The target is a bacterial tetratricopeptide repeat protein.

Target sequence: MKNELLSQKIVDFTQKAKALMLNGNYQASINKYKEALDLLGEKAMNSKYAVMLFSGIGEIYFLQKKWEDALEYYGYAVNSDGGLGEPLIHLRLGQLRFELGHIEKAKDELLRAYMGGGDLMFKGEDPKYFQIICEIVCKASST

Starting binder: MLNELVRALARSFLDNFYEEDSYEVTYNDDGTVSIEFTATFDDDDDDDDDDDEITVTLKGATPSELARYVLFFQFHKRLAEEALA

Predicted complex (target, then binder):
């Protein structure tokens, strides 16, 4: 399969998956992301599409508050090429660690999200997540 | 001022879907937004009953919920553009 045709097919699958997610068809949405992963085969984890596909599945589980499943897939995303340092991935990892009771790991991930993307990363999120790092970031500002 | 911020947010939300021909946005009295659009697709390889088009109906999203969607979709749009480059 030509790289241009493959790239377009993967992107089209993700657009369909996002439409399904917005309508609440979560399993059908996950299935679309998994079809894209199946198309990539054994090389999926190392492909340039991996971050997009794994974070897509992770987001659907996150919206359903399925914390362990979401953590699994956002974990795949952060370990995929280009995933480390992405502020949204670290935000989600931090939120998921928080919900699972892993507070020290949550602080580390949320600080990474803040350092990479600033206050705007937290705009639409429950204030409790920023609250656990607020003392650290407020102290650093006043030093 | 709030109306303009909510309209900009709804526009940013819609901009993350490729080449949408039409959409409807309703600004509800309680400060939420309802958005309807039809997304079309030309590749349907699975054996479920998926059509080449999906009508998306987002009912009563708060501005915070829209902001969260926009953040995620902008992230994904950037990744998609990099993949197609």
């Amino acid at each position: 399969m030509k790289n241009e045709l493959l790239s377009q097919k993967i992107v089209d699958f993700t657009q369909k998956a996002k439409a399904l997610m917005l309508n609440g068809n979560y399993q059908a949405s996950i299935n679309k992301y998994k079809e894209a992963l199946d198309l990539l085969g054994e090389k999926a984890m190392n492909s340039k599409y991996a971050v997009m596909l794994f974070s897509g599945i992770g987001e659907i589980y996150f919206l359903q508050k399925k914390w362990e499943d979401a953590l699994e897939y956002y974990g795949y995303a952060v370990n995929s090429d280009g995933g480390l340092g992405e502020p949204l991935i670290h935000l989600r990892l931090g939120q998921l660690r928080f919900e699972l009771g892993h507070i020290e790991k949550a602080k580390d991930e949320l600080l990474r999200a803040y350092m990479g993307g600033g206050d705007l990363m937290f705009k639409g999120e429950d204030p409790k997540y920023f609250q656990i790092i607020c003392e650290i970031v407020c102290k650093a500002s006043s030093t | 001022m709030l109306n303009e911020l909510v309209r900009a947010l709804a526009r940013s939300f819609l901009d993350n879907f490729y080449e949408e021909d039409s959409y409807e946005v309703t600004y509800n009295d309680d400060g939420t937004v309802s958005i309807e659009f039809t997304a079309t697709f030309d590749d349907d390889d699975d054996d479920d009953d998926d059509d080449d088009e999906i009508t998306v109906t987002l009912k009563g999203a708060t501005p915070s919920e829209l902001a969260r969607y926009v953040l995620f979709f902008q992230f994904h749009k950037r990744l998609a553009e990099e993949a197609l480059a």

All structures here are computed, and each mutation's effect is inferred from those predictions rather than measured.

## Step 1

Binding is modelled for leucine in place of the binder's Phe41, histidine in place of Asp45 and glycine in place of Ala83, which together hurt it. Loop residue 41 keeps target Lys16 but lets go of Gln15, and His45 loses aspartate's salt bridge to target Lys9. In helix 2, Gly83 gives up a backbone hydrogen bond to target Ser7 and forms one to Tyr49. The starting binder remains the template.

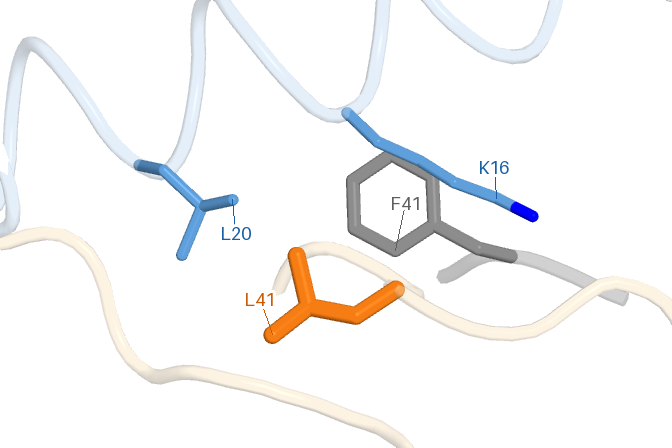
Leucine in place of Phe41 near target Lys16 and Leu20, with the old binder overlaid on the new pose, the old side chain gray, the new orange and target residues blue. Dashes in these pictures mark polar contacts in a single prediction; only those that persist from model to model count as bonds in the text.

## Step 2

With aspartate in place of Tyr18, valine in place of Ile54 and aspartate in place of Val56, the binder is predicted to bind more loosely. Loop residue 18 leaves target Gln15. On strand 3, the shorter Val54 no longer reaches target Lys16, Ala19 or Leu20, while Asp56 loses Leu22 and sets a charge against Ala19. This largely nonpolar patch probably needs hydrophobic cover.

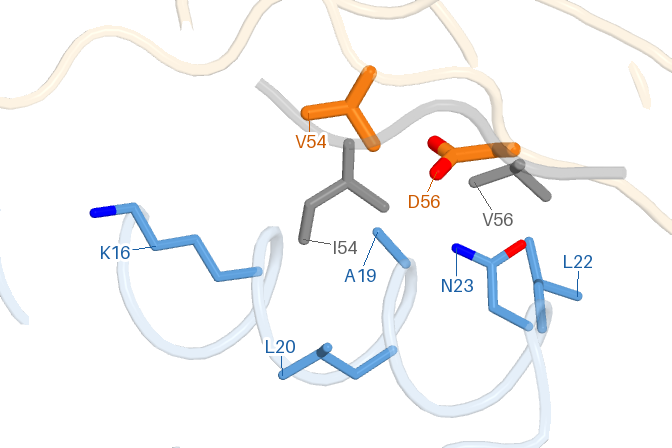
Valine in place of Ile54 and aspartate in place of Val56, near target Ala19, Leu20 and Leu22.

## Step 3

With proline in place of Tyr18, isoleucine in place of Asp45, isoleucine in place of Pro63 and valine in place of Leu71, the predicted association seems to hold. Ile45 trades the salt bridge for packing against target Lys9. Pro18 only grazes target Gln15, as Val71 in helix 2 does Leu88 and Met121, and position 63 stays off the interface. The template is unchanged.

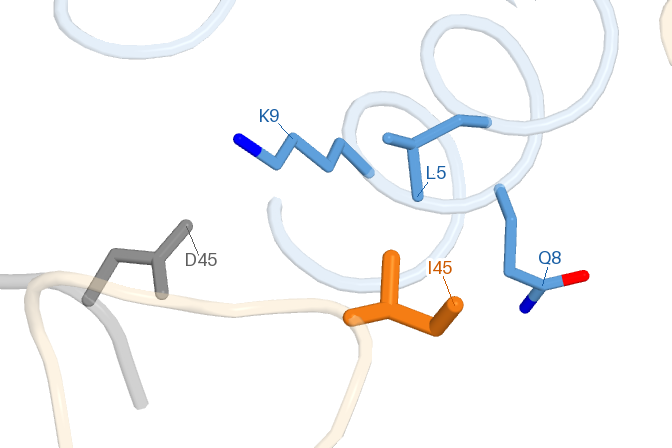
Isoleucine in place of Asp45 near target Gln8 and Lys9, with the old binder overlaid on the new pose.

## Step 4

For tyrosine in place of Phe41, threonine in place of Glu65, leucine in place of Phe72 and leucine in place of Ala80, the computed effect on binding is null. Tyr41 preserves the ring's contacts and adds a hydrogen bond to target Gln15's backbone, while position 65 stays clear of the target. In helix 2, Leu72 loses target Ser55 and Leu80 gains Tyr49 and Met52, but the binder's Leu84 slips off target Gln8 and Val11. Gains and losses may cancel, and nothing is carried forward.

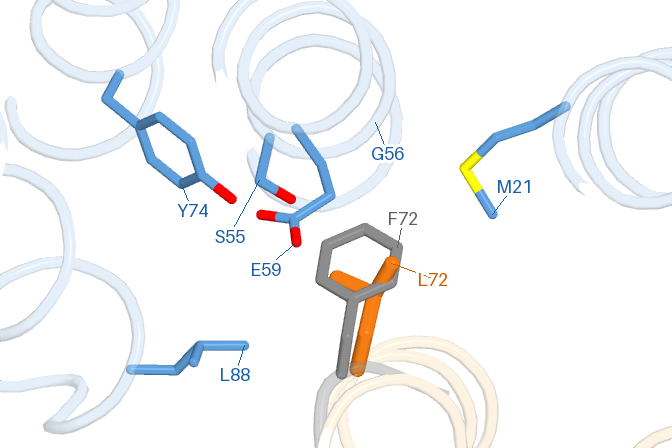
Leucine in place of Phe72, near target Ser55, Glu59 and Leu88.

## Step 5

Binding is modelled for glutamate in place of Leu5, arginine in place of Ser64 and methionine in place of His76, which together help it. Glu5 brings a salt bridge from helix 1 to target Lys123, and Arg64 lies against target Gly124 as serine did. In helix 2, Met76 gives up histidine's hydrogen bonds to target Met52 and Ser55 but still nestles against Tyr33 and Met52, where a flexible nonpolar chain may fit well. The credit cannot be divided, and all three mutations enter the template.

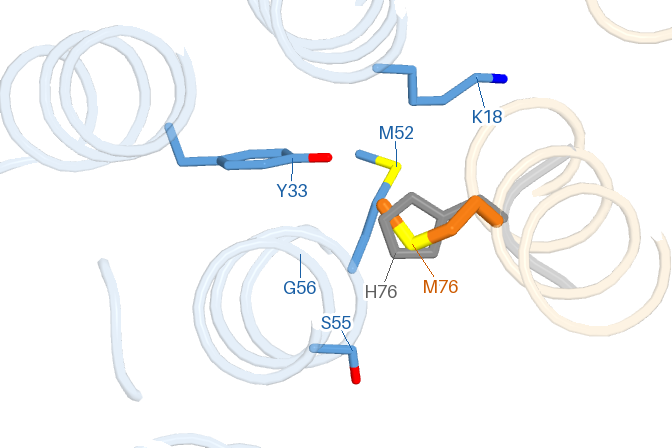
Methionine in place of His76, near target Tyr33, Met52 and Ser55.

## Step 6

With valine in place of Tyr18, serine in place of Thr55 and histidine in place of Arg64, the binder is predicted to bind much like the template, which stays. Val18 loses target Gln15, while His64 adds a hydrogen bond to target Lys123's backbone. Ser55 keeps strand 3's hydrogen bond to target Asn23, unsurprisingly, since it comes from the binder's backbone.

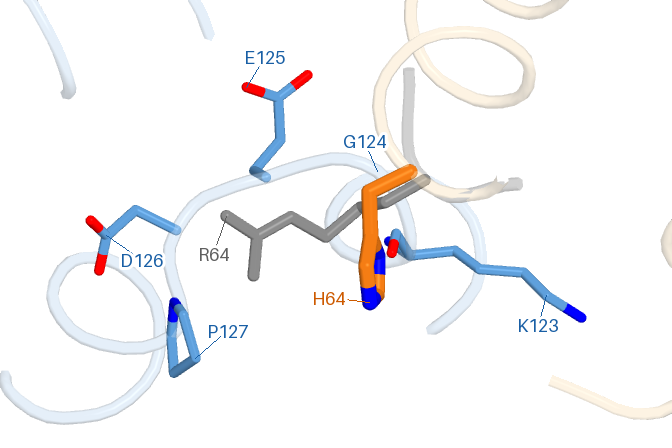
Histidine in place of Arg64, beside target Lys123 and Gly124.

## Step 7

With proline in place of Phe41, glutamine in place of Arg68, glutamine in place of Phe73 and alanine in place of Leu84, the predicted association seems to deteriorate. Pro41 drops off the target, and Ala84 at the end of helix 2 loses target Ser7, Gln8 and Val11. Gln73 keeps target Lys18 but leaves Met21 and Leu22. A new hydrogen bond from Gln68 to target Glu125 apparently cannot repay so much lost nonpolar contact.

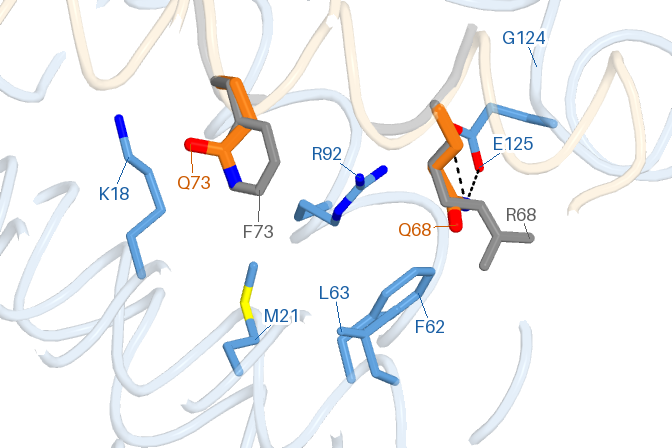
Glutamine in place of Arg68 and of Phe73, near target Lys18, Met21 and Glu125.

## Step 8

For glutamate in place of Ile54, leucine in place of Phe72, lysine in place of Arg78 and asparagine in place of Ala80, the computed effect on binding is unfavorable. Glu54 hydrogen-bonds to target Asn23 but abandons Lys16 and Leu20. Leu72 shifts from target Ser55 and Leu88 toward Met21, and Asn80 trades Val11 for Met52. Lys78 preserves the salt bridge to target Glu86. Since leucine at 72 was tolerated in step 4, position 54 is a likelier suspect.

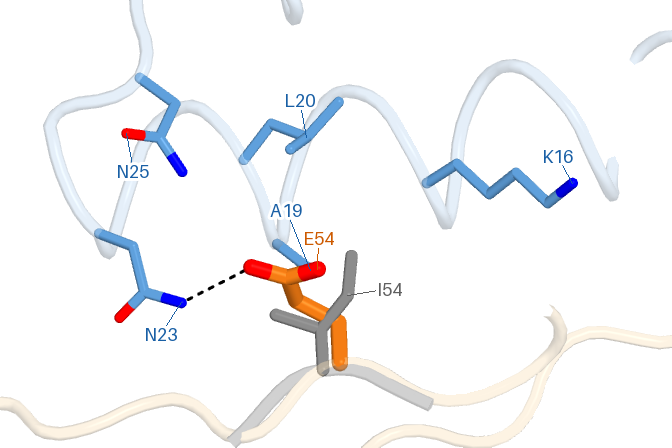
Glutamate in place of Ile54, near target Ala19, Leu20 and Asn23.

## Step 9

Binding is modelled for asparagine in place of Asp47, tyrosine in place of Phe72 and tryptophan in place of Phe73, which together hurt it. Asn47 removes a negative charge near target Glu35. Tyr72 hydrogen-bonds to target Ser55's backbone, and Trp73 keeps Lys18, Met21 and Leu22, although the binder's Tyr69 loses target Met21. The contacts do not clearly explain the decline, but the larger side chains may crowd helix 2.

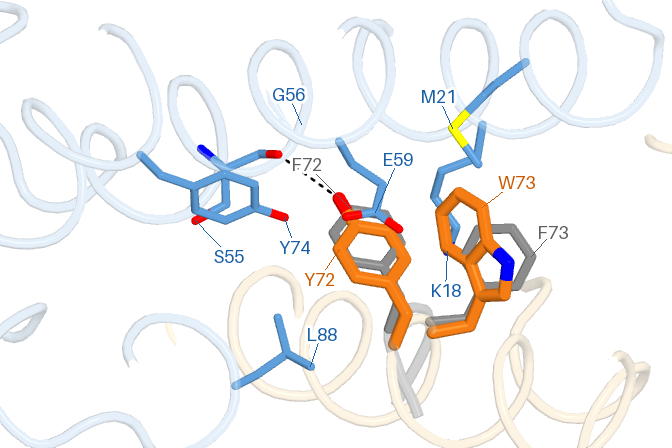
Tyrosine in place of Phe72 and tryptophan in place of Phe73, near target Met21, Ser55 and Glu59.

## Step 10

With glutamate in place of Asp44, serine in place of Arg64 and leucine in place of Ala83, predicted binding matches that of the template, which stays. Loop residue 44 remains off the interface. Ser64 still touches target Gly124, suggesting that arginine was not essential in step 5. Leu83 extends its packing from target Tyr49 to Lys48 and Met52, but loses the backbone hydrogen bond to Lys48.

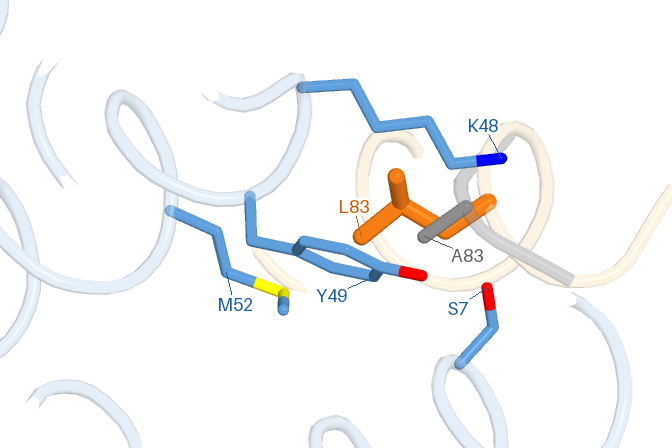
Leucine in place of Ala83, near target Lys48, Tyr49 and Met52.

## Step 11

With arginine in place of Asp43, lysine in place of Asp51 and arginine in place of Phe72, the predicted association seems to deteriorate. Neither new loop residue settles on the target. Arg72 forms a salt bridge with target Glu59 and a hydrogen bond with Tyr74, but both it and the binder's Arg68 now sit near target Arg92. That repulsion may outweigh the new bonds, and the binder's Ala80 and Leu84 also lose target Val11.

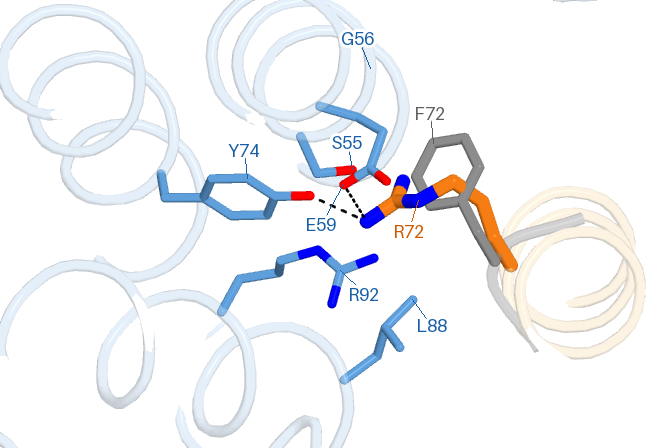
Arginine in place of Phe72, near target Glu59, Tyr74 and Arg92.

## Step 12

For alanine in place of Glu5, glutamate in place of Asp50, lysine in place of Phe75 and threonine in place of Ala83, the computed effect on binding is strongly unfavorable. In helix 2, Phe75 lay against target Ser55, Glu86, Leu88 and Ile89. Lysine keeps only Leu88 of these and turns toward Met121, while the binder's Leu71 loses its contacts. A charge in this hydrophobic cluster is a plausible cause. However, Ala5 also loses the salt bridge to target Lys123, and Thr83 the backbone hydrogen bonds to Ser7 and Lys48. Position 50 stays out of contact.

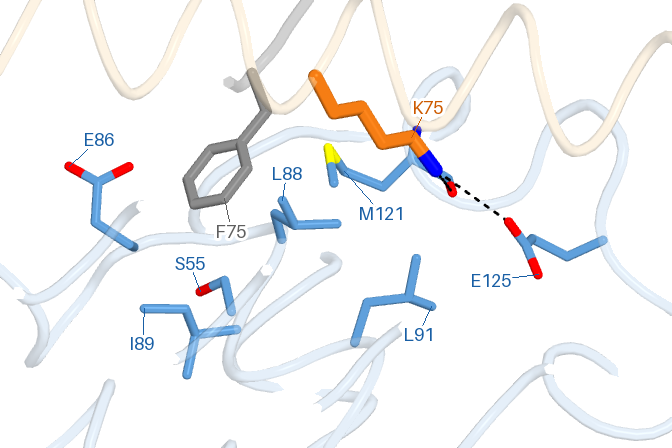
Lysine in place of Phe75, near target Leu88, Ile89 and Met121.

## Step 13

Binding is modelled for glutamate in place of Arg11, isoleucine in place of Asp45, serine in place of Asp46 and glutamate in place of Ala80, which together help it. Alanine at 80 touched only target Val11. Glutamate also reaches Met52, hydrogen-bonds to Thr14 and Gln15, and forms a salt bridge with Lys18, so both its carbon stem and its charged tip find partners.

The previously loose acidic loop also settles. Ile45 rests against target Gln8, Lys9 and Asp12, and Ser46 hydrogen-bonds to Asp12 and Lys16, plausibly helped by removing negative charge near Asp12. Glu11 has no lasting contact. No mutation is isolated, and all four join the template.

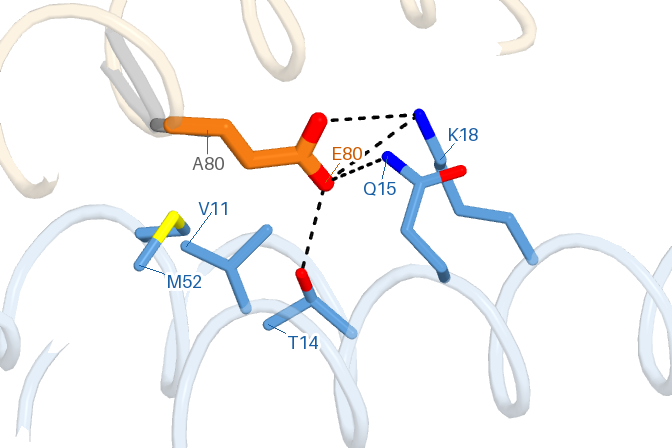
Glutamate in place of Ala80, near target Thr14, Gln15 and Lys18.

## Step 14

With leucine in place of Tyr69, methionine in place of Phe73 and leucine in place of Ala83, the binder is predicted to bind more loosely. Leu69 loses target Met21, and Met73 loses both Met21 and Leu22. Leu83 makes the same contacts as in step 10, where it was tolerated. Removing both helix 2 rings from this nonpolar patch is therefore the likelier cost, although the binder's Ser46 also loses its bond to target Lys16.

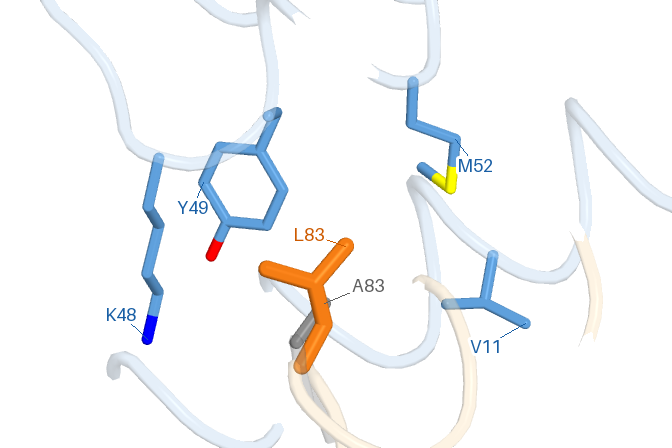
Leucine in place of Ala83, near target Lys48, Tyr49 and Met52.

## Step 15

With leucine in place of Phe41, histidine in place of Ile45 and histidine in place of Arg64, the predicted association seems to deteriorate sharply. Leu41 trades target Gln15 for Leu20, and His45 loses all of isoleucine's contacts. Along the same loop, Ser46 and Asp50 lose their hydrogen bond to target Lys16 and salt bridge to Lys32, respectively. His64 hydrogen-bonds to target Gly124's backbone and was tolerated in step 6, so the loosened loop is the probable cause.

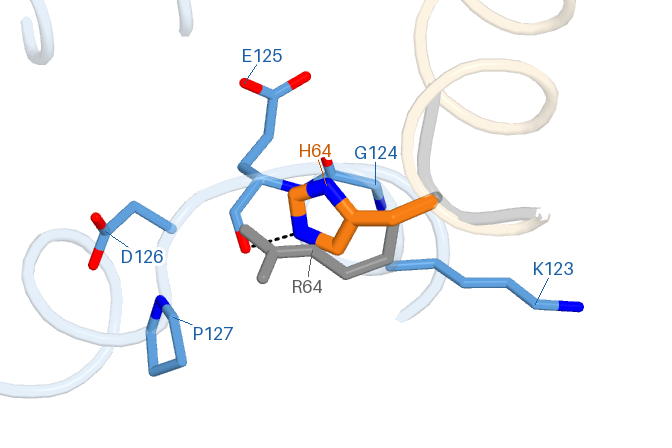
Histidine in place of Arg64, beside target Gly124 and Glu125.

## Step 16

For alanine in place of Phe13, glutamine in place of Arg64 and isoleucine in place of Leu71, the computed effect on binding is null, and the template stays. Ala13 in helix 1 leaves target Leu22, but the binder's Phe37 now touches that residue, perhaps compensating. Gln64 rests on target Gly124. Ile71 keeps target Met121 and loses Leu88, suggesting, as in step 3, some freedom of shape here.

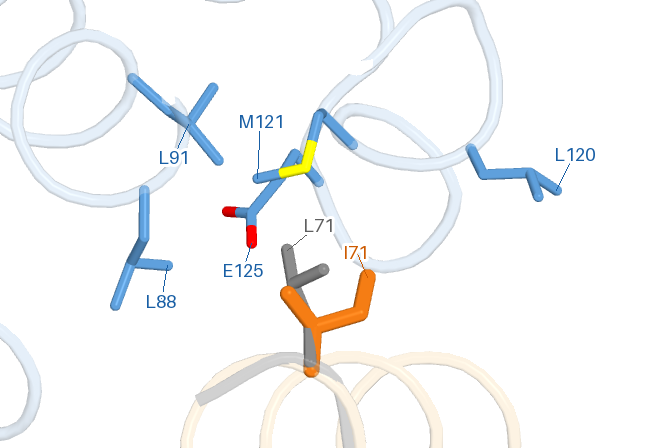
Isoleucine in place of Leu71, near target Leu88 and Met121.

## Step 17

Binding is modelled for alanine in place of Asn3, valine in place of Thr38 and methionine in place of Phe73, which neither help nor hurt it. Positions 3 and 38 lie off the interface. Met73 again loses target Met21 and Leu22, while the binder's Phe72 picks up Met21. Tyr69 is intact this time, which points to its replacement, alone or combined with the others, as the trouble in step 14. The template is unchanged.

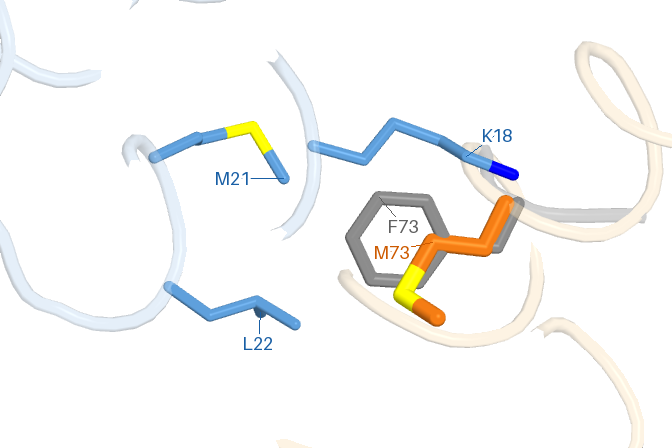
Methionine in place of Phe73, near target Lys18, Met21 and Leu22.

## Step 18

With phenylalanine in place of Asp47, valine in place of Ile54, leucine in place of Phe72 and leucine in place of Glu80, the binder is predicted to bind more loosely. Phe47 gains target Lys9, but Val54 keeps only Ala19, and Leu72 trades Ser55 and Leu88 for Met21. Leu80 adds target Tyr49 but cannot form glutamate's bonds to Thr14, Gln15 and Lys18. Leucine seemed a fair substitute for alanine in step 4, but it now has polar interactions to make up for.

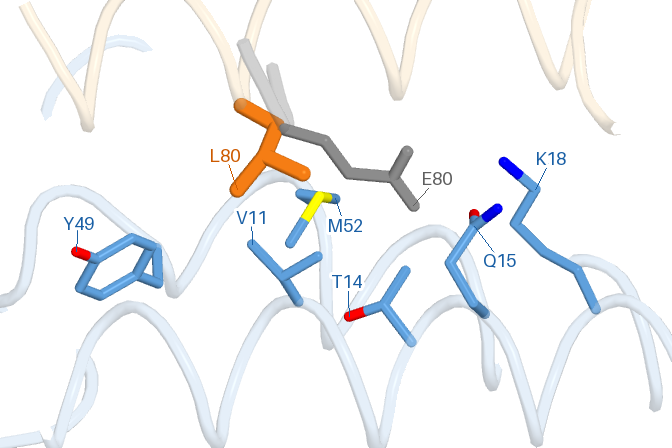
Leucine in place of Glu80, near target Thr14, Gln15, Lys18 and Tyr49.

## Step 19

With aspartate in place of Ile45, aspartate in place of Ser46, serine in place of Arg64 and alanine in place of Leu84, the predicted association seems to deteriorate. Both restored aspartates come away from the target, and the binder's Asp50 loses target Lys16 and Lys32. Ala84 again gives up target Ser7, Gln8 and Val11. Ser64 touches target Gly124 and was tolerated before, so the loop and the helix end probably account for the decline.

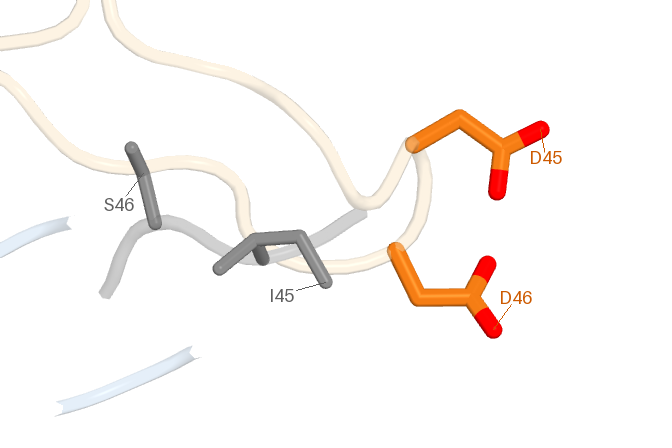
Aspartate in place of Ile45 and of Ser46, with the old binder overlaid on the new pose and no target residue close enough to draw.

## The resulting binder

The best design overall is the template from step 13, which is predicted to bind better than the start and has a confidently modelled interface. It carries Glu5, Arg64 and Met76 from step 5, with Glu11, Ile45, Ser46 and Glu80 from step 13.

Final binder: MLNEEVRALAESFLDNFYEEDSYEVTYNDDGTVSIEFTATFDDDISDDDDDDEITVTLKGATPRELARYVLFFQFMKRLEEEALA

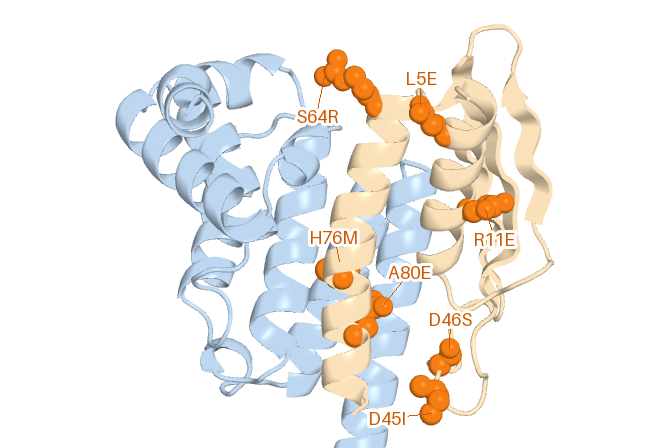
The final complex, with the target pale blue, the binder pale orange and side chains that differ from the start as orange spheres.

## What the target wants

Mutations came in groups, so single-position preferences are inferences. The predictions favor a mostly nonpolar face on the binder's helix 2: Tyr69 and Phe73 over target Met21 and Leu22, Phe72 and Phe75 around Leu88, Met76 against Tyr33 and Met52, and Leu84 against Val11. Charges appear useful where they have partners, as Glu80 does in target Lys18 and Arg78 in Glu86.

On strand 3, they favor hydrophobic Ile54 and Val56 over target Ala19, alongside backbone hydrogen bonds to Asn23. In the loop, they favor an aromatic ring at 41, then isoleucine at 45 and a small hydrogen-bonding serine at 46 near target Asp12. Binder positions 18, 64 and 71 appear forgiving.

The predictions disfavor designs with positive charge at binder positions 72 or 75, acids at 54 or 56, smaller side chains at 54, 69 or 84, enlarged rings at both 72 and 73, histidine at 45, or aspartates restored at 45 and 46. A new hydrogen bond or salt bridge seldom seems to repay the loss of well-fitted nonpolar contact.